Designing a minibinder for a DUF2007 domain protein

The binder covers a mostly helical surface of the DUF2007 domain-containing protein from Ignavibacteriales, where hydrophobic side chains lie among polar and acidic ones. It is an 84-residue minibinder that meets this surface with two helices. Every structure and binding effect described here is computed, not measured.

Target sequence: MPFCPNCTYEYKEGIKICPDCGTPLVKELIDHEWVVVYTSDQEYDVQMVKDALESTEIEATILSQKDSNFPVTGDLAVIKLLVKSEDAASALTFIKELNKTKPEEE

Starting binder: SNAAALEKLILIIILYAARIILRLMKKVQEKAKELAEKTGQYEKVKKIVKKILSYLRKIFRKILKVAKKLLKKVRKAEEEEAQQ

Predicted complex (target, then binder):
């Protein structure tokens, strides 16, 4: 499934240019493999994990679906957080520590 | 090294801040769901929740902005130590 690296949306197969911004769509990341390290059905969760990872200088991208159909995966709408494969170990470690420290009420 | 210890401390502060803010956001959503169910005012409650979550994210991003600046300085110092 092609996606726009500028808009971070996935589009139907066959679309070559992002209809929103005009950037050529990328079929896959040949030079840098992007790996899913976090998912949530809540955008604020993914946004905060992205913000935290970027504050540690790990580049992260949110991939969400913006379509009434399931054009990318055929799954229910799931918000994904992707990092470059070389950062995946560090990102997963950070996220694992975040999950361990998930909150007690105080 | 001192730089490495300081980097770990900054990362712990980021984790702690993230944990607190996520806990608050989750609590806000839970209470909002209860309120919406009791009052039937789902759209009004939804708008209020969006504003509160946006505000919490702004607070978190301010904390992260400071932490990121410090982390960049510490990592630069680590690079300089490694080149000696």
């Amino acid at each position: 499934m092609p996606f726009c690296p500028n808009c971070t949306y996935e589009y139907k197969e066959g679309i070559k240019i992002c209809p929103d911004c005009g950037t050529p769509l990328v079929k896959e990341l040949i030079d840098h493999e992007w790996v899913v390290v976090y998912t949530s059905d809540q955008e604020y969760d993914v946004q905060m994990v992205k913000d935290a990872l970027e504050s540690t200088e790990i580049e992260a991208t949110i991939l969400s679906q913006k379509d009434s159909n399931f054009p990318v995966t055929g799954d229910l709408a799931v918000i994904k957080l992707l990092v470059k494969s070389e950062d995946a170990a560090s990102a997963l470690t950070f996220i694992k520590e975040l999950n361990k420290t998930k909150p007690e009420e105080e | 090294s001192n730089a490495a210890a300081l980097e770990k401390l900054i990362l712990i502060i980021i984790l702690y801040a993230a944990r607190i803010i996520l806990r608050l956001m989750k609590k806000v959503q839970e209470k909002a769901k209860e309120l919406a169910e009791k009052t039937g005012q789902y759209e009004k409650v939804k708008k209020i929740v969006k504003k509160i979550l946006s505000y919490l994210r702004k607070i978190f991003r301010k904390i992260l902005k400071v932490a990121k600046k410090l982390l960049k300085k510490v990592r630069k110092a680590e690079e300089e130590e490694a080149q000696q």

Each design adds substitutions to the template, the best binder so far, and is compared with it. Substituted positions are always the binder's.

1. Do L to A at position 11, R to L at 57 and L to E at 64 make this a weaker binder? Yes, it is predicted to be weaker, and the template stays. No reliable placement emerges, but L57 cannot keep the arginine's salt bridge to target D51, and E64 would put a negative charge beside that same aspartate.

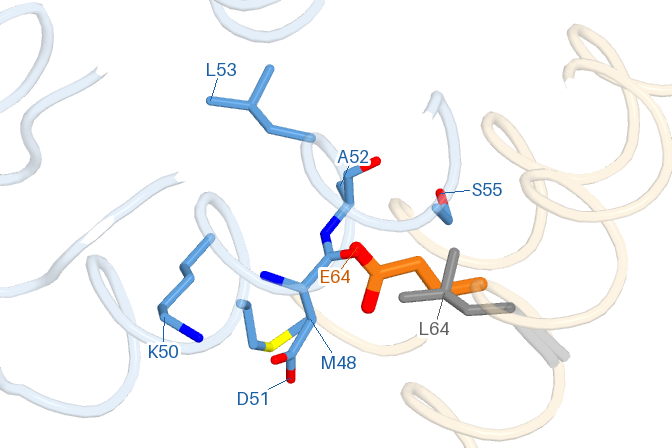
L to E at 64 is overlaid on the template's pose, with the old side chain gray, the new one orange, and target residues including D51, A52 and S55 blue. Only one of the repeated predictions is pictured each time, with dashes for its possible hydrogen bonds; only those that persist from model to model count as bonds in the text.

2. Does binding get worse or better with K to R at position 26, E to K at 30, S to K at 54 and A to F at 67? Better, the prediction says, and this becomes the template. K26 sat near the like charge of target K102, whereas R26 hydrogen-bonds to target Y38 and N99 and forms a salt bridge with D45. Arginine's broad, branched tip plausibly helps, since the other new residues make no lasting contact, but its effect is not isolated.

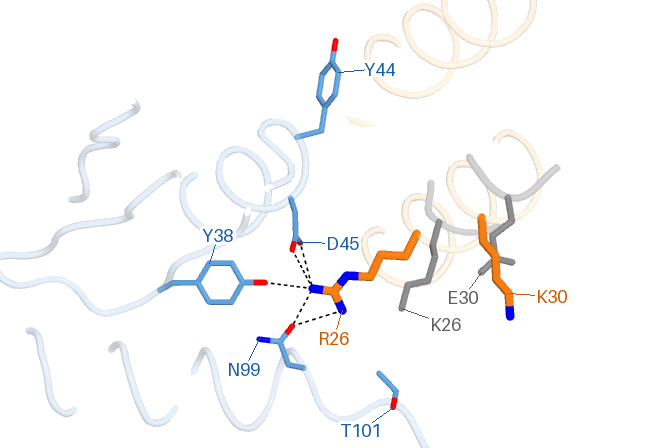
K to R at 26 and E to K at 30 appear with target Y38, D45 and N99.

3. Suppose R to M at position 26, L to V at 71 and K to Y at 72 were present. Would the binder be poorer? Yes, far poorer in prediction, so they are dropped. Its pose is uncertain, but methionine cannot reproduce R26's polar bonds, and the other substitutions may disturb packing against target T56 and E57.

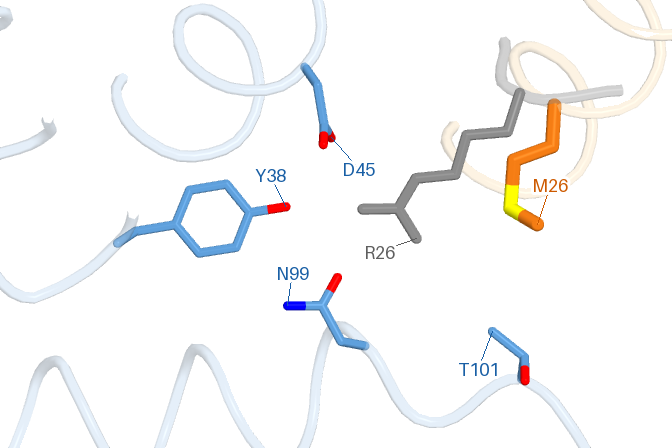
R to M at 26 is overlaid on the template's pose near target Y38, D45 and N99.

4. Do I to T at position 10, K to R at 50, F to Y at 60 and K to R at 68 weaken binding? Yes, predicted binding is far weaker, with no dependable pose, and the template stands. F60 lies against target M48 and D51, where an added hydroxyl may fit badly, though the blame could be shared.

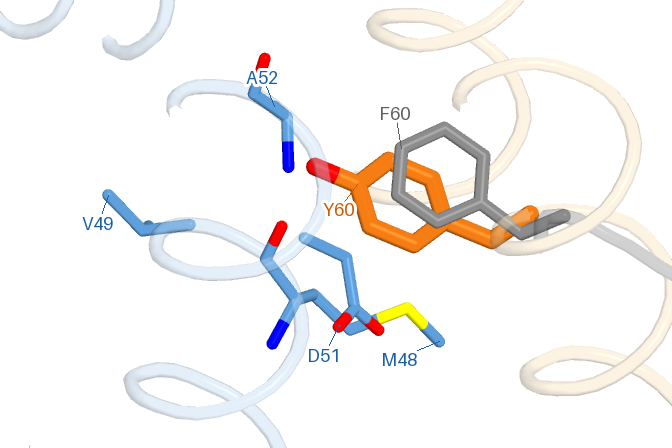
F to Y at 60 is overlaid on the template's pose near target M48, D51 and A52.

5. Is binding worse or better with I to V at position 14, R to S at 26, R to K at 61 and R to S at 75? Much worse, by prediction, and none is kept. The binder cannot be placed reliably, but serines would forfeit the salt bridges from R26 to target D45 and from R75 to target E57.

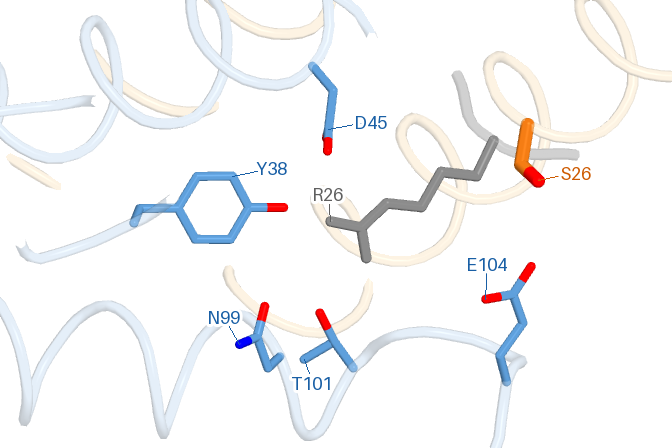
R to S at 26 appears with target Y38, D45 and N99.

6. Suppose the binder had L to I at position 15, L to A at 71 and K to F at 72. Would it be poorer? Yes, it is modelled as far poorer and is set aside. Position 15 keeps target F94 and E97 but loses L98, while 71 and 72 let go of target T56 and E57. Binder I14 also loses its packing, suggesting that both helices loosen.

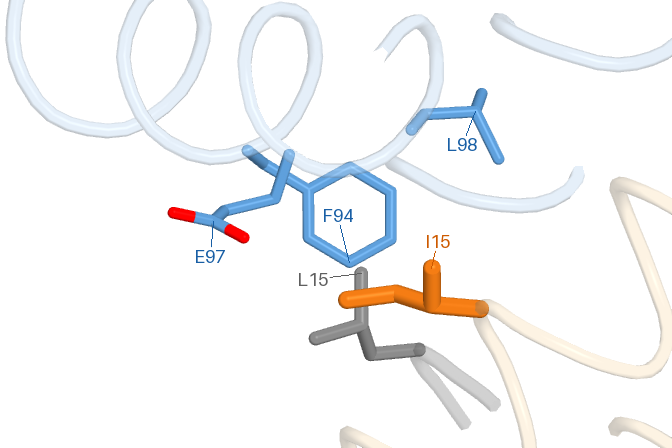
L to I at 15 appears with target F94, E97 and L98.

7. Do R to W at position 23, K to R at 50 and A to I at 77 make a weaker binder? No, a stronger one is predicted, and all three carry forward. R23 only grazed target K100 and T101, none of the new residues holds a contact, and binder Q29 loses its hydrogen bond to target Q42. The contacts do not explain the gain.

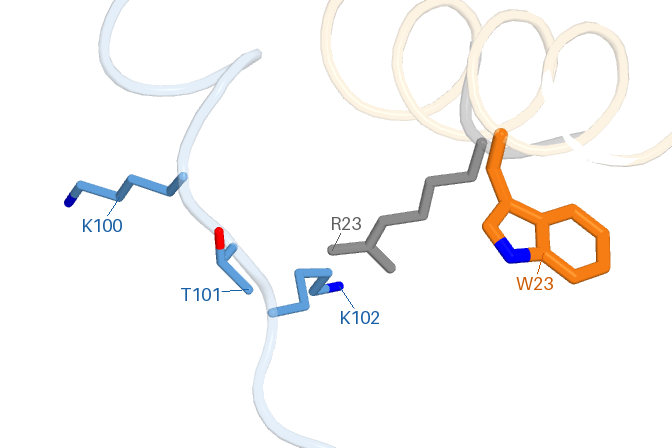
R to W at 23 appears with target K100, T101 and K102.

8. Does binding worsen or improve with K to R at positions 47 and 58 and L to Y at 70? It is expected to improve, making this the template. These positions have no steady target contact before or after. Elsewhere, binder R19 and M25 gain packing on target K100 and D45, respectively, and Q29 regains its hydrogen bond, while binder L11 and I14 lose contacts around target T56. Any benefit seems indirect.

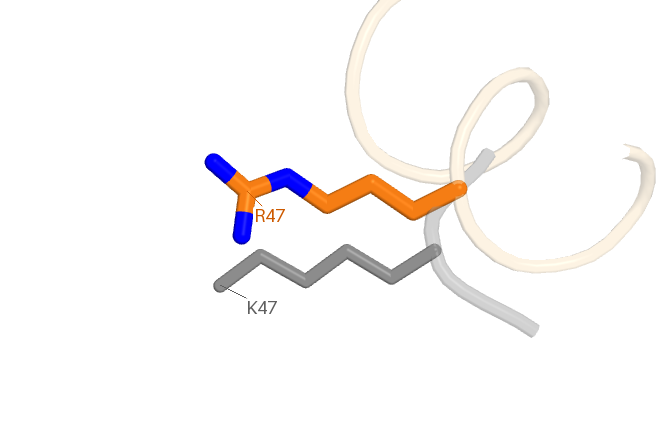
K to R at 47 has no target residue close enough to draw.

9. Suppose M to Q at position 25, K to E at 33, R to K at 57 and F to K at 67 were present. Would binding suffer? Yes, it is computed to be poorer, and the template stays. Position 33 trades a salt bridge with target D41 for a like-charge encounter, 57 loses its bridge to target D51, and 67 leaves target F94, which it touches in the current template. New hydrogen bonds, including Q25's to target D45, apparently fail to compensate.

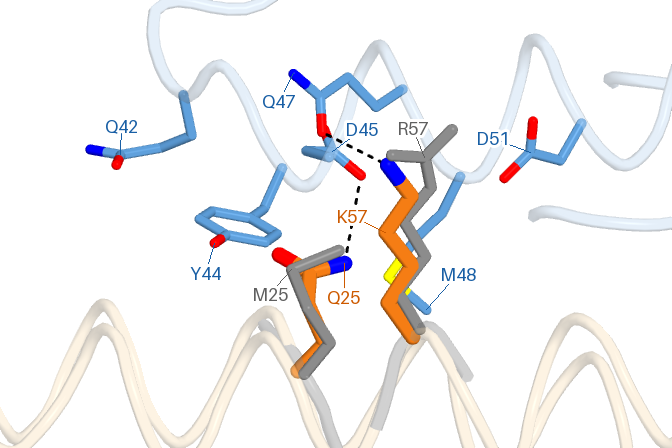
R to K at 57 and M to Q at 25 appear with target D45, Q47, M48 and D51.

10. Do R to L at position 50, L to I at 56, F to I at 67 and R to P at 75 weaken the binder? Yes, greatly in prediction, so they are discarded. Position 67 loses target F94, and 75 gives up its salt bridge to target E57 and hydrogen bond to the target's T56 backbone. Proline may also distort the binder's second helix.

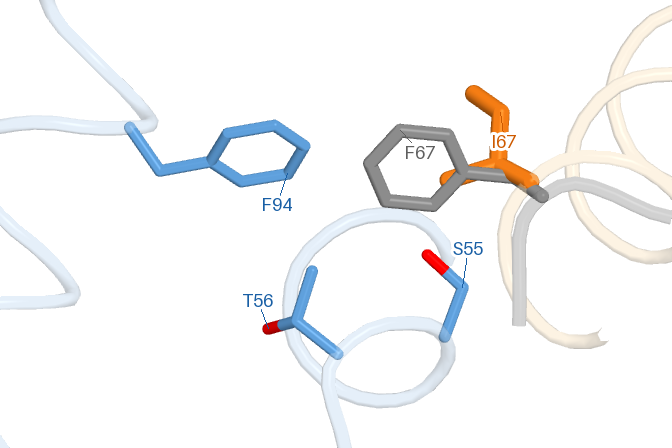
F to I at 67 appears with target S55, T56 and F94.

11. Is binding worse or better with R to E at position 19, M to Q at 25 and L to V at 64? Far worse, as modelled, leaving the template unchanged. With no trustworthy pose, the reasons are tentative: glutamate cannot donate R19's hydrogen bond to the target's K100 backbone, and valine may be too short to cover target D51, A52 and S55.

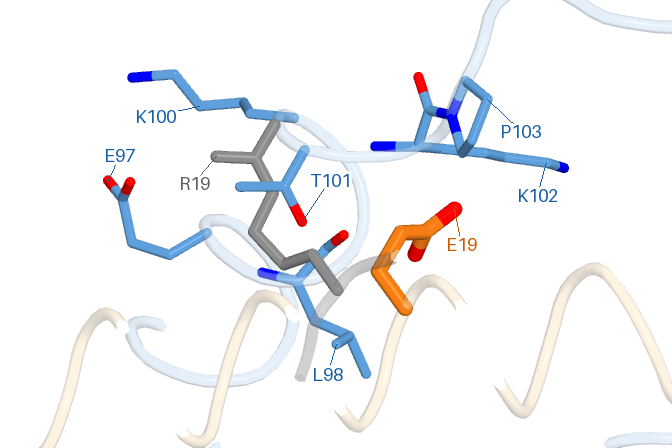
R to E at 19 appears with target E97, L98 and K100.

12. Suppose the design carried Q to H at position 29, L to Q at 53, F to Y at 60 and R to M at 61. Would it bind less well? Yes, far less well by prediction, and it is dropped. H29 still bonds to target Q42, but Q53 only brushes target Y44, and M61 cannot pair with the charge of target D51. Y60 bonds to the target's M48 backbone while losing A52. The binder shifts, and its R57 loses the hydrogen bond to target Q47.

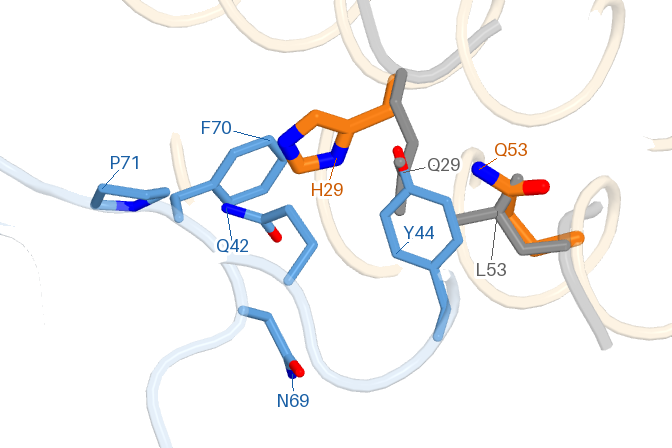
Q to H at 29 and L to Q at 53 appear with target Q42, Y44 and F70.

13. Do R to Q at position 19, L to Y at 22 and L to K at 64 make a weaker binder? Yes, a much weaker one is predicted, and none is retained. Its placement is unresolved. Tyrosine may crowd the space L22 fills against target M48 and L98, and lysine may pack less well than leucine over target A52.

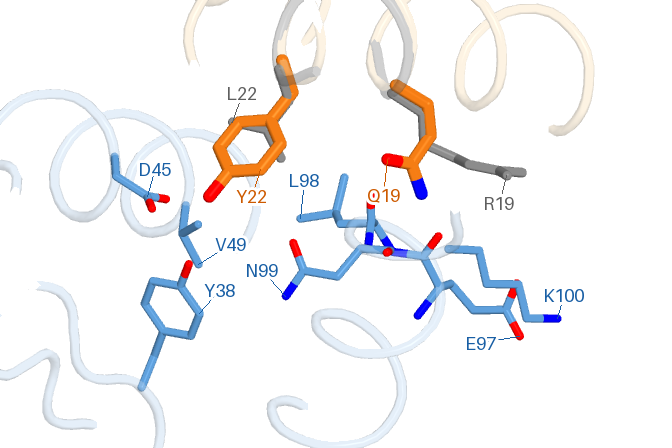
L to Y at 22 and R to Q at 19 are overlaid on the template's pose near target D45, V49, L98 and K100.

14. Does binding get worse or better with M to Q at position 25, K to E at 33, F to M at 60 and R to F at 61? Much worse, as computed, so the template holds. No pose is convincing, but E33 and F61 cannot keep the salt bridges to target D41 and D51, and position 60 loses the ring that rested on target M48 and A52.

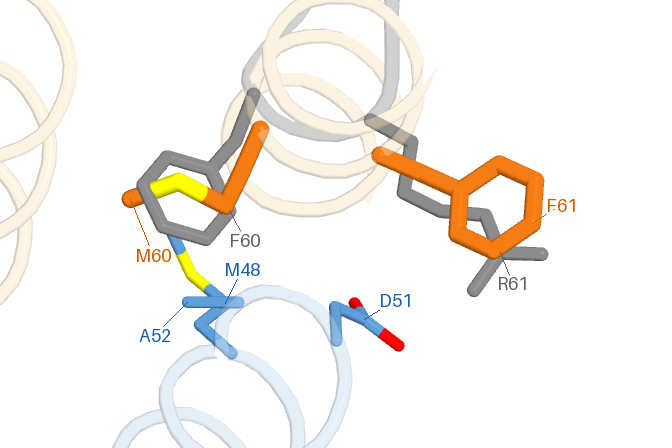
F to M at 60 and R to F at 61 appear with target M48, D51 and A52.

15. Suppose M to A at position 25, K to R at 54 and 68, and E to A at 79 were present. Would the binder be poorer? No, it is predicted to be about as good, and the template is not replaced. A25 loses target D45 but still touches M48, and R68 keeps target S55. Binder Q29 loses its hydrogen bond to target Q42, suggesting that neither this bond nor a long side chain at 25 is essential.

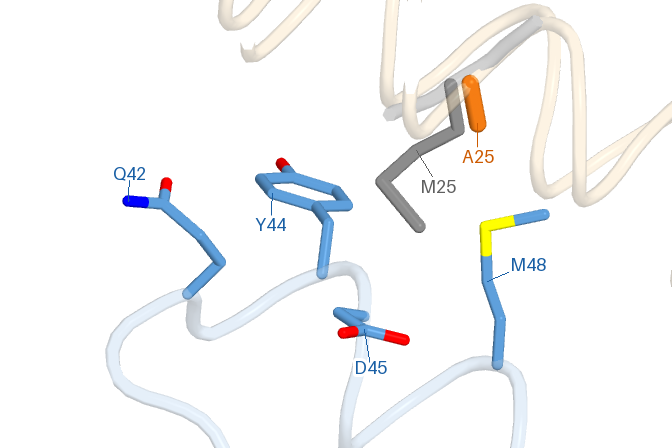
M to A at 25 appears with target Q42, D45 and M48.

16. Do Q to N at position 29, R to Q at 57 and L to Y at 64 weaken binding? Yes, predicted binding is weaker, and they are not kept. N29 preserves the bond to target Q42, but Q57 offers only a hydrogen bond to target D51 in place of arginine's salt bridge and broad packing. Y64 keeps target S55 while losing D51 and A52. The binder shifts, and new contacts from its L15 and R19 apparently fall short of compensating.

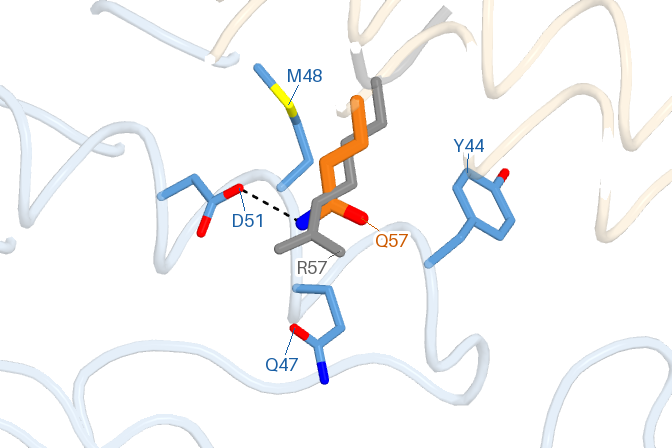
R to Q at 57 appears with target Y44, Q47, M48 and D51.

The best binder overall is design 8, which also carries the substitutions of designs 2 and 7. It is predicted to bind far better than the starting binder, with a confidently modelled interface.

Final binder: SNAAALEKLILIIILYAARIILWLMRKVQKKAKELAEKTGQYEKVKRIVRKILKYLRRIFRKILKVFKKYLKKVRKIEEEEAQQ

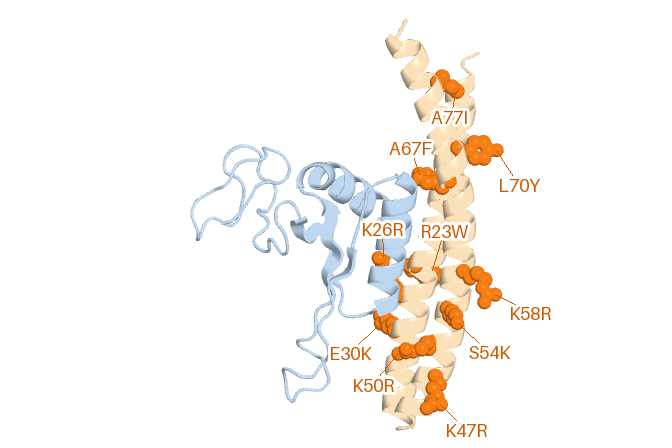
The final complex shows the target in pale blue, the binder in pale orange, and side chains that differ from the start as orange spheres.

The predictions favor a hydrophobic center: binder L22, F60 and L64 over the target's M48 and A52 patch, L53 against target Y44, L15 and F67 against target F94, and L71 on target T56. Around it they favor positive side chains facing the target's acids, with R26 at D45, K33 at D41, R57 and R61 at D51, and K72 and R75 at E57. Arginine seems especially suitable where it also donates hydrogen bonds, as at binder positions 19, 26, 57 and 75. Position 25 appears to tolerate alanine, and 68 arginine.

The predictions disfavor removing or reversing those paired charges, swapping the interface leucines for smaller, polar or bulkier residues, replacing F60, and putting proline at 75. Because substitutions always come in groups here, each preference for a single position remains an inference.